Interviewer: The target is ribosomal RNA small subunit methyltransferase G from Acidithiobacillus.

Target sequence: MTKPELSSQALHARLNAGLVALGLDRTVGAEQRDLLIHYVALLQRWNATHNLTAVRDPLEMVPRHLLDSLAVLPYLPEGAVVDIGSGAGLPGIPLAICCPAQAFTLVEPAAKRVAFLRYAIADLGLTNVQVAPQGSEDYHPDLLPDVIISRATAPLARLDAMTRHLQGPHTWVLAQKGPGVGEELTDWPRAASLHITRRDLAVPGLPPRFLLSWRIPVATP

Starting minibinder sequence: NEELERLFEFLEKQFEKAMDALEEVDEAMKASGNGDEELKETKKIIEKEFDILAAMMHKVRLSM

Co-folded model of the target and the binder:
């Protein structure tokens, strides 16, 4: 029995079990799962020479990259999505694979990461994803997004500031965070006025993960 | 289709060559302090090559 065959079976088994644990086993179909595992293979291949992500083991990529990203699905609003500081395409590419009817823009300034993103979009055959090769503050779309999402390590206050020009009256901001998010909220004076929703995500195989969401308050009539 | 697979592999190799060139340019820019305008222009050309190659690869993949 060859290592490539065992590795593919192990990756699919871990993904399948994680999707059951997330309640997504009927939402994410077989073709989407194949694309997700293909994306892990691309990450593994490119990470060997380009340092795209700190996670090197493809079995660890399943919870740390795929399941962490897909845990957002039940809370992802409809409409156009902008992934700020997308890096290697996280969470944008996993979400785009599972949401083929939504348009995704991956905002990323680093040339090597942009090259990977364009390669991955091409090789996976994704038709609902484009790359904006700019920093967040330099990204000026004609139409404001319906959703801004980020897994970037920047503090919440910084994410809010660097995306304020993208936040329309209907735009949701979604931020994925780990432990320490409580201190970030305490250290951010504006947080109280935003009515931020915090969701505890039970991502299989990971320490505690959280989704923070807000929208610019609409004036009451 | 076997012809589309060979074309995709050819484009993939060209993409890898562009990545090697980008790494060489990035190393040269570090050595010169990142102010060399000739190297910055070369980097932009390589980035345009990525755009072209990725677009061609995408069309080939979608035809398969």
């Amino acid at each position: 029995m060859t290592k490539p065959e065992l590795s593919s079976q192990a990756l699919h088994a871990r993904l399948n079990a994680g999707l059951v644990a997330l309640g997504l086993d009927r939402t994410v179909g077989a073709e989407q799962r194949d694309l997700l595992i293909h994306y892990v293979a691309l990450l593994q291949r490119w990470n060997a020479t380009h340092n795209l992500t700190a996670v090197r083991d493809p079995l660890e990529m399943v919870p740390r990259h795929l399941l962490d990203s897909l845990a957002v699905l039940p809370y992802l609003p409809e409409g156009a999505v902008v992934d700020i500081g997308s890096g290697a395409g996280l969470p944008g590419i996993p979400l785009a694979i599972c949401c083929p009817a939504q348009a995704f823009t991956l905002v990323e300034p680093a040339a090597k990461r942009v090259a990977f993103l364009r390669y991955a979009i091409a090789d996976l055959g994704l038709t609902n994803v484009q790359v904006a090769p700019q920093g967040s503050e330099d990204y000026h779309p004609d139409l404001l997004p319906d959703v801004i999402i980020s897994r970037a390590t920047a503090p919440l206050a910084r994410l809010d500031a660097m995306t304020r020009h993208l936040q329309g009256p209907h735009t949701w901001v979604l931020a994925q965070k780990g432990p320490g998010v409580g201190e970030e909220l305490t250290d951010w004076p504006r947080a109280a006025s935003l009515h931020i929703t915090r969701r505890d995500l039970a991502v299989p195989g990971l320490p505690p993960r959280f989704l923070l969401s807000w929208r610019i308050p609409v004036a009451t009539p | 289709n076997e012809e589309l697979e060979r074309l995709f592999e050819f484009l993939e190799k060209q993409f890898e060559k562009a990545m090697d060139a980008l790494e060489e340019v990035d190393e040269a820019m570090k050595a010169s302090g990142n102010g060399d305008e000739e190297l910055k222009e070369t980097k932009k050309i390589i980035e345009k090559e990525f755009d072209i190659l990725a677009a061609m690869m995408h069309k080939v993949r979608l035809s398969m």

Designer: All structures and outcomes here are computed, not measured, with each variant judged by the score a structure prediction model gives its interface.

Interviewer: The first round is F50M, in the binder's second helix. What happens?

Designer: F50 rests against the target's A115. The variant is far inferior to the starting design by the score. M50 still reaches A115, but binder L22 loses target K112 and binder E47 loses target A111. Flexible methionine may support this patch less well.

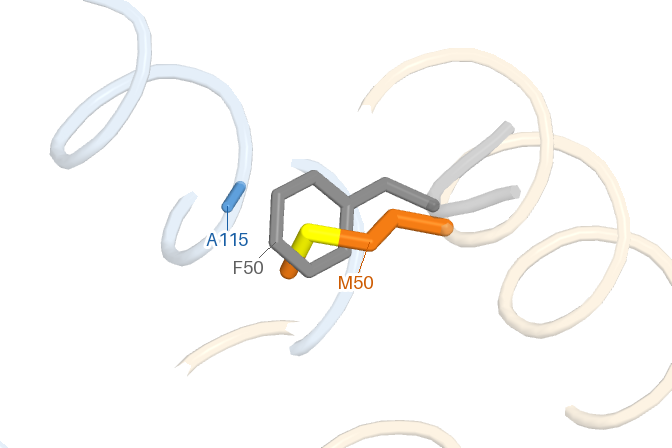
F50M beside target A115, with the old side chain gray, the new one orange and target residues blue. Throughout, dashed lines are the polar contacts of just the one model drawn; some don't hold up in repeat predictions, and the text doesn't count them.

Interviewer: What about E12Q, in the first helix?

Designer: E12 forms a salt bridge with target R45, and both touches and hydrogen-bonds to Y119. By the score, the change is inferior. Q12 keeps Y119 and adds a hydrogen bond to target D123, but the salt bridge disappears, suggesting that the negative charge matters.

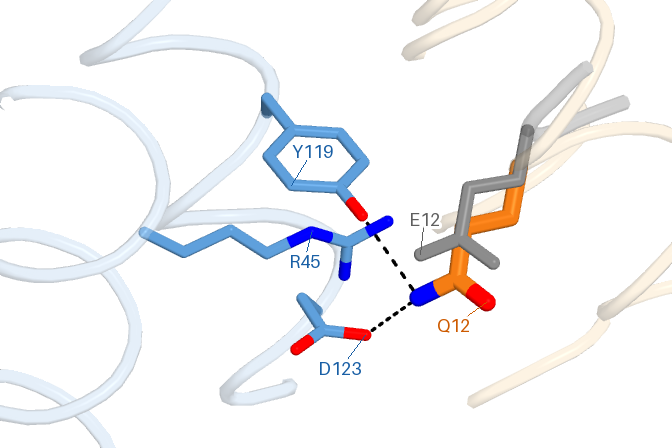
E12Q with target R45, Y119 and D123.

Interviewer: And E23D, further along that helix?

Designer: E23 hydrogen-bonds to target H50 and leans on K112. This one is superior by the score and becomes the running best. D23 keeps the hydrogen bond and gains a salt bridge with K112, probably because the shorter side chain places its charge better.

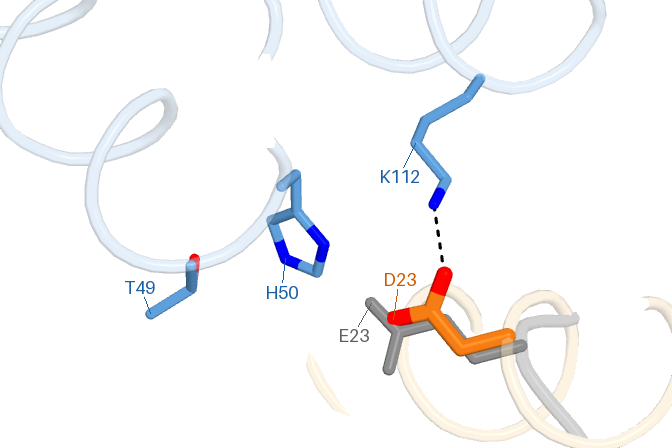
E23D with target T49, H50 and K112.

Interviewer: Next come E12L and E47R together.

Designer: E12 holds target R45 and Y119, while E47, in the second helix, touches A111. The pair is far inferior to the running best by the score, and the model cannot place the binder reliably. Leucine cannot form a salt bridge, and arginine adds positive charge near a target helix carrying K112 and R118. Either could be responsible.

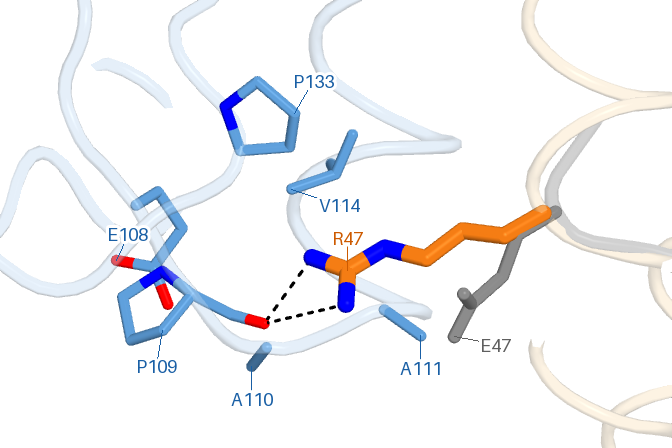
E47R with target E108, P109, A110, A111, V114 and P133.

Interviewer: How do E12D, E47D and R61E fare?

Designer: Besides those E12 and E47 contacts, this involves R61, which forms a salt bridge with target D123 and hydrogen-bonds to its backbone. The score rates the trio far inferior, with no dependable binding arrangement. An acid at 61 could repel D123, though that effect is not isolated.

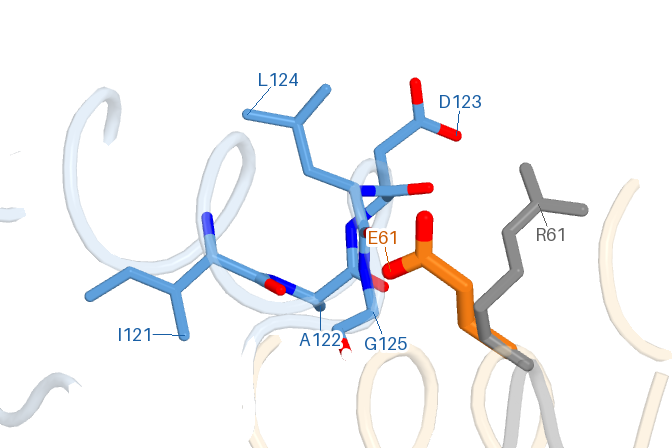
R61E, laid onto the earlier design's pose, with target I121 through G125.

Interviewer: What comes of D23T with M57Y?

Designer: D23 engages target H50 and K112, and M57, in the second helix, lies against Y119. The result is far inferior by the score, and the binder's position is uncertain. Threonine gives up the charge, while tyrosine may crowd Y119, but I cannot separate the two.

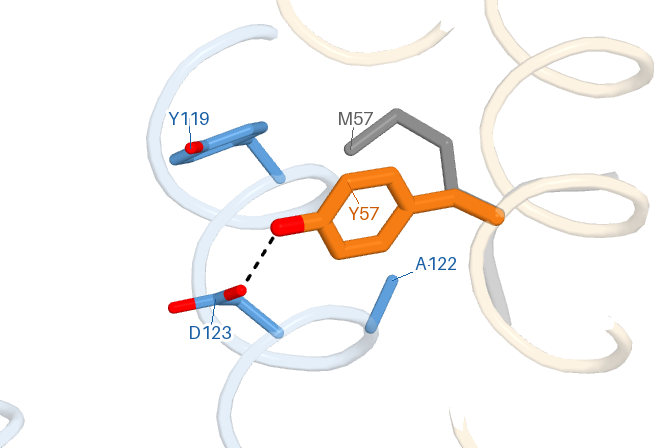
M57Y with target Y119, A122 and D123.

Interviewer: Now take F8W, E12D and R61K.

Designer: F8, in the first helix, touches target D123, R61 pairs with that same aspartate, and E12 holds R45 and Y119. The combination is superior by the score, and all three carry forward. W8 still touches D123, D12 preserves the glutamate's contacts, and K61 keeps the salt bridge without the backbone hydrogen bond. The contacts don't explain the gain, but E12D evidently can be accommodated when 61 stays positive and E47 remains.

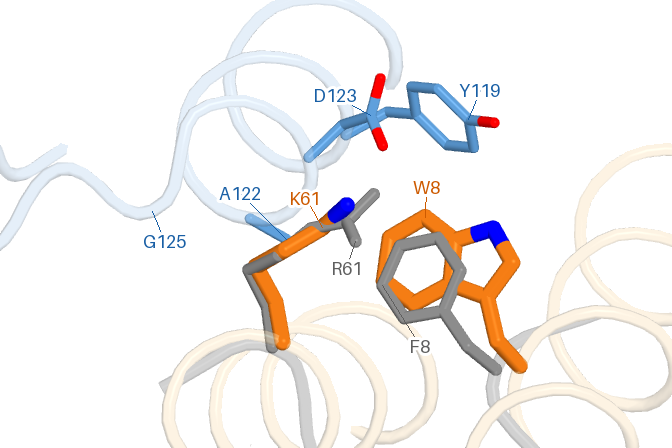
R61K and F8W with target Y119, A122, D123 and G125.

Interviewer: What do W8V and D26Q do?

Designer: W8 lies against target D123, whereas D26, in the first helix, only grazes K112. By the score, this is far inferior to the running best. V8 has no stable contact, and Q26 just brushes A111 and K112. Binder M57 shifts from target Y119 to A122, and binder E47 loses A111. Valine may be too small to brace this end, although the lost charge at 26 could also matter.

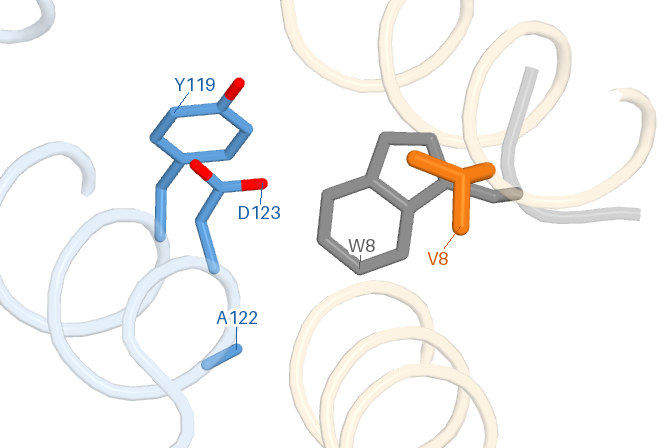
W8V with target Y119, A122 and D123.

Interviewer: And D20F on its own?

Designer: D20, in the first helix, has no lasting contact with the target. The variant is about level by the score, so the running best stands. F20 finds no partner either. Binder E16 loses its salt bridge with target R45, apparently at little cost.

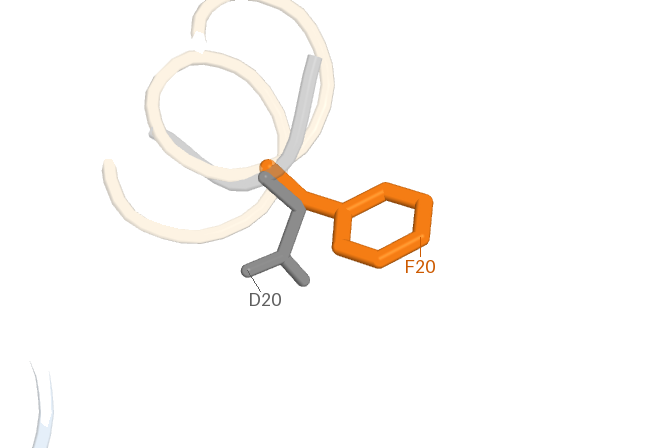
D20F, with no target residue close enough to draw.

Interviewer: How about E16L, K61F and L62F?

Designer: E16 pairs with target R45, K61 pairs with D123, and L62, near the binder's end, rests on G125 and T127. Together the changes are far inferior by the score, leaving no trustworthy pose. Removing two salt bridges may be too much, or the new rings may not fit.

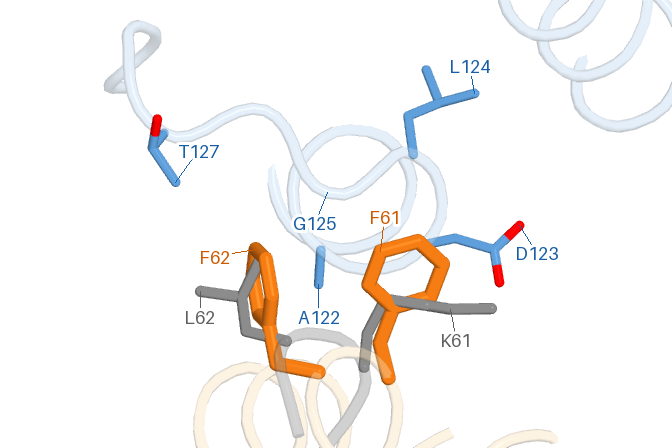
K61F and L62F with target A122, D123, L124, G125 and T127.

Interviewer: What does G35K do?

Designer: G35 sits in the loop between the binder's helices, without steady target contact. The score is essentially unchanged, and glycine stays. K35 also fails to engage the target, which probably explains the indifference.

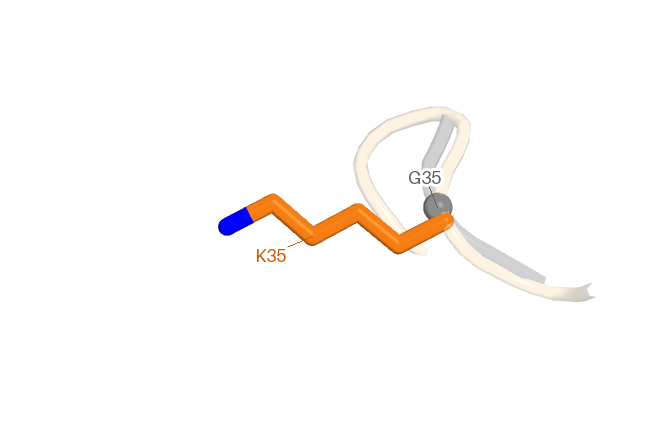
G35K, with no target residue near enough to show.

Interviewer: And M29L, late in the first helix?

Designer: M29 has no regular partner on the target. The variant roughly ties by the score and is not kept. L29 stays off the interface too. The bridge from binder E16 to target R45 drops out again, suggesting it is dispensable.

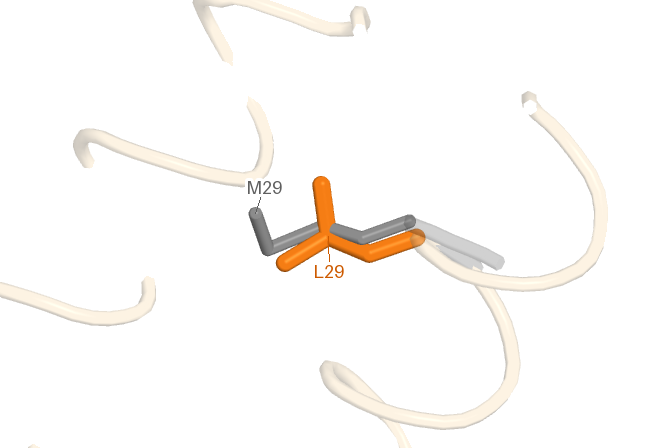
M29L, with no target residue within drawing range.

Interviewer: What happens with L22M and E47L?

Designer: L22, in the first helix, touches target A111 and K112, and E47 touches A111. The pair is comparable to the running best by the score, so neither carries forward. M22 retains only K112, while L47 keeps A111. Position 47 seems not to need a charge, which makes sense opposite an alanine.

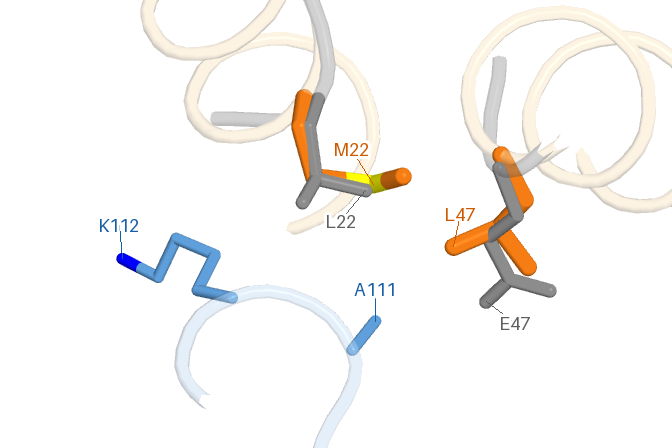
L22M and E47L with target A111 and K112.

Interviewer: Next are the neighbours F50L and D51E.

Designer: F50 sits on target A115, and D51 lies against R118, forming a salt bridge. This variant is superior by the score and becomes the running best. L50 keeps A115, E51 touches R118 without the bridge, and binder E16 gains contact with target W46. Branched leucine may fit where methionine does not, letting the helices settle differently, but neither change earns the credit alone.

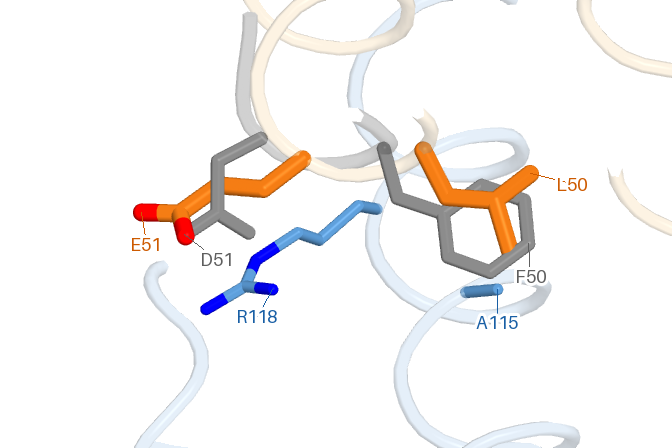
D51E and F50L with target A115 and R118.

Interviewer: What about W8F with L50Y?

Designer: W8 touches target D123, and L50 touches A115. The score puts the pair down as inferior. F8 keeps D123, and Y50 reaches V114, A115 and R118 while hydrogen-bonding to the backbone of A111. However, binder K61 loses its salt bridge with D123. That loss may outweigh the added contacts, though either change could cause it.

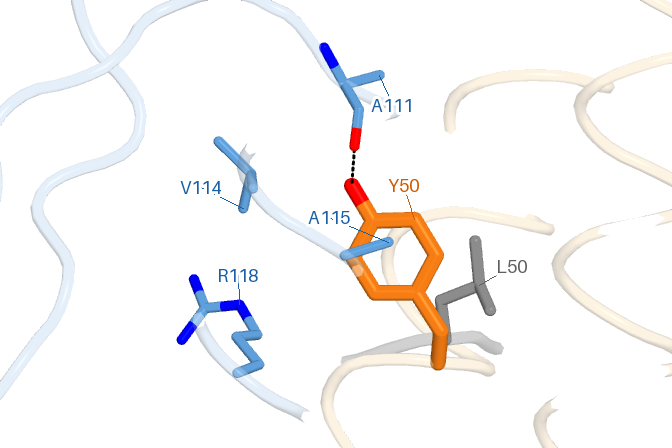
L50Y with target A111, V114, A115 and R118.

Interviewer: How does D23E with E47K turn out?

Designer: D23 hydrogen-bonds to target H50 and pairs with K112, while E47 meets A111. It is far inferior by the score, and the model settles on no convincing complex. Returning to E23 presumably costs something, but the starting design docks with it. That casts suspicion on K47, the second positive residue at this position to accompany a lost pose.

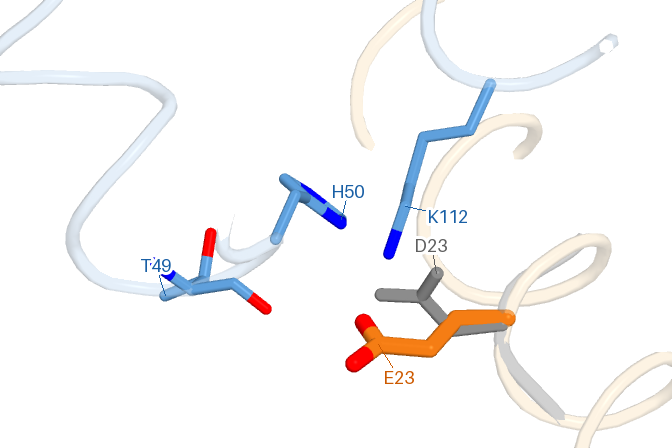
D23E, laid onto the earlier design's pose, with target T49, H50 and K112.

Interviewer: And D12S, A54G and K61Y?

Designer: D12 holds target R45 and Y119, A54 in the second helix touches R118, and K61 contacts A122 and pairs with D123. By the score, the set is far inferior, with the binder's placement unresolved. Both salt bridges become impossible, and glycine tends to loosen a helix, so several causes are plausible.

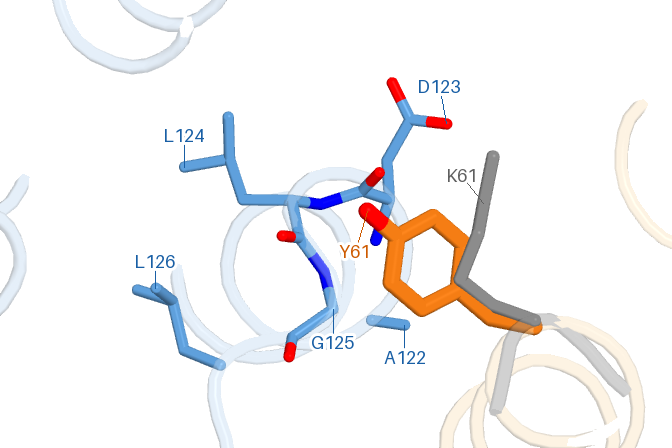
K61Y, laid onto the earlier design's pose, with target A122 through L126.

Interviewer: Which design is best overall?

Designer: The one carrying F8W, E12D, E23D, F50L, D51E and R61K. It is far superior to the start by the score, and its interface is predicted with confidence.

Final sequence: NEELERLWEFLDKQFEKAMDALDEVDEAMKASGNGDEELKETKKIIEKELEILAAMMHKVKLSM

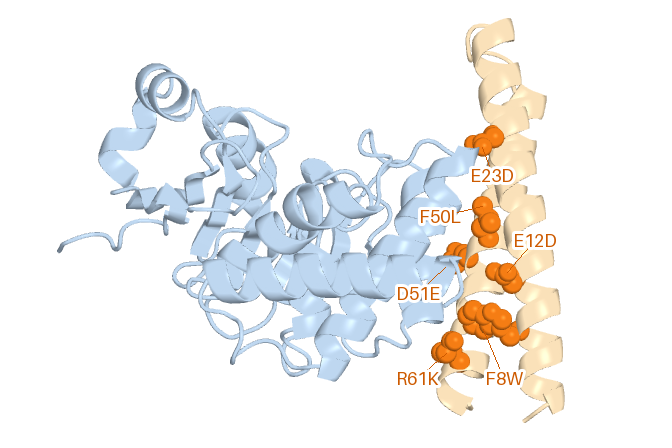
The final complex, with the target pale blue, the binder pale orange and side chains that differ from the start as orange spheres.

Interviewer: So what does this target want from a binder?

Designer: The predictions favor a nonpolar middle flanked by matched charges. Binder F15 and M19 cover target W46, with F15 also reaching A115 and Y119, and M19 reaching H50 and K112. Binder H58 lies on target I121 and A122 and hydrogen-bonds to the backbone of L126. These three are never varied, so their importance is inferred from contacts alone. Binder L22, A54, M57 and L62 extend the packing.

The clearest preferences, each from a single change, are an acid at binder position 12 facing target R45, and aspartate over glutamate at 23 facing H50 and K112. Combined changes point to a positive residue at 61 for target D123, a large aromatic at 8, and leucine at 50 over target A115, alongside glutamate at 51 against R118.

The predictions argue against methionine at 50 and against neutralizing 12. Less certainly, they disfavor a positive charge at 47, a small residue at 8, and an acid or aromatic at 61. The changes tried away from the interface, at 20, 29 and 35, offer no predicted gain in binding.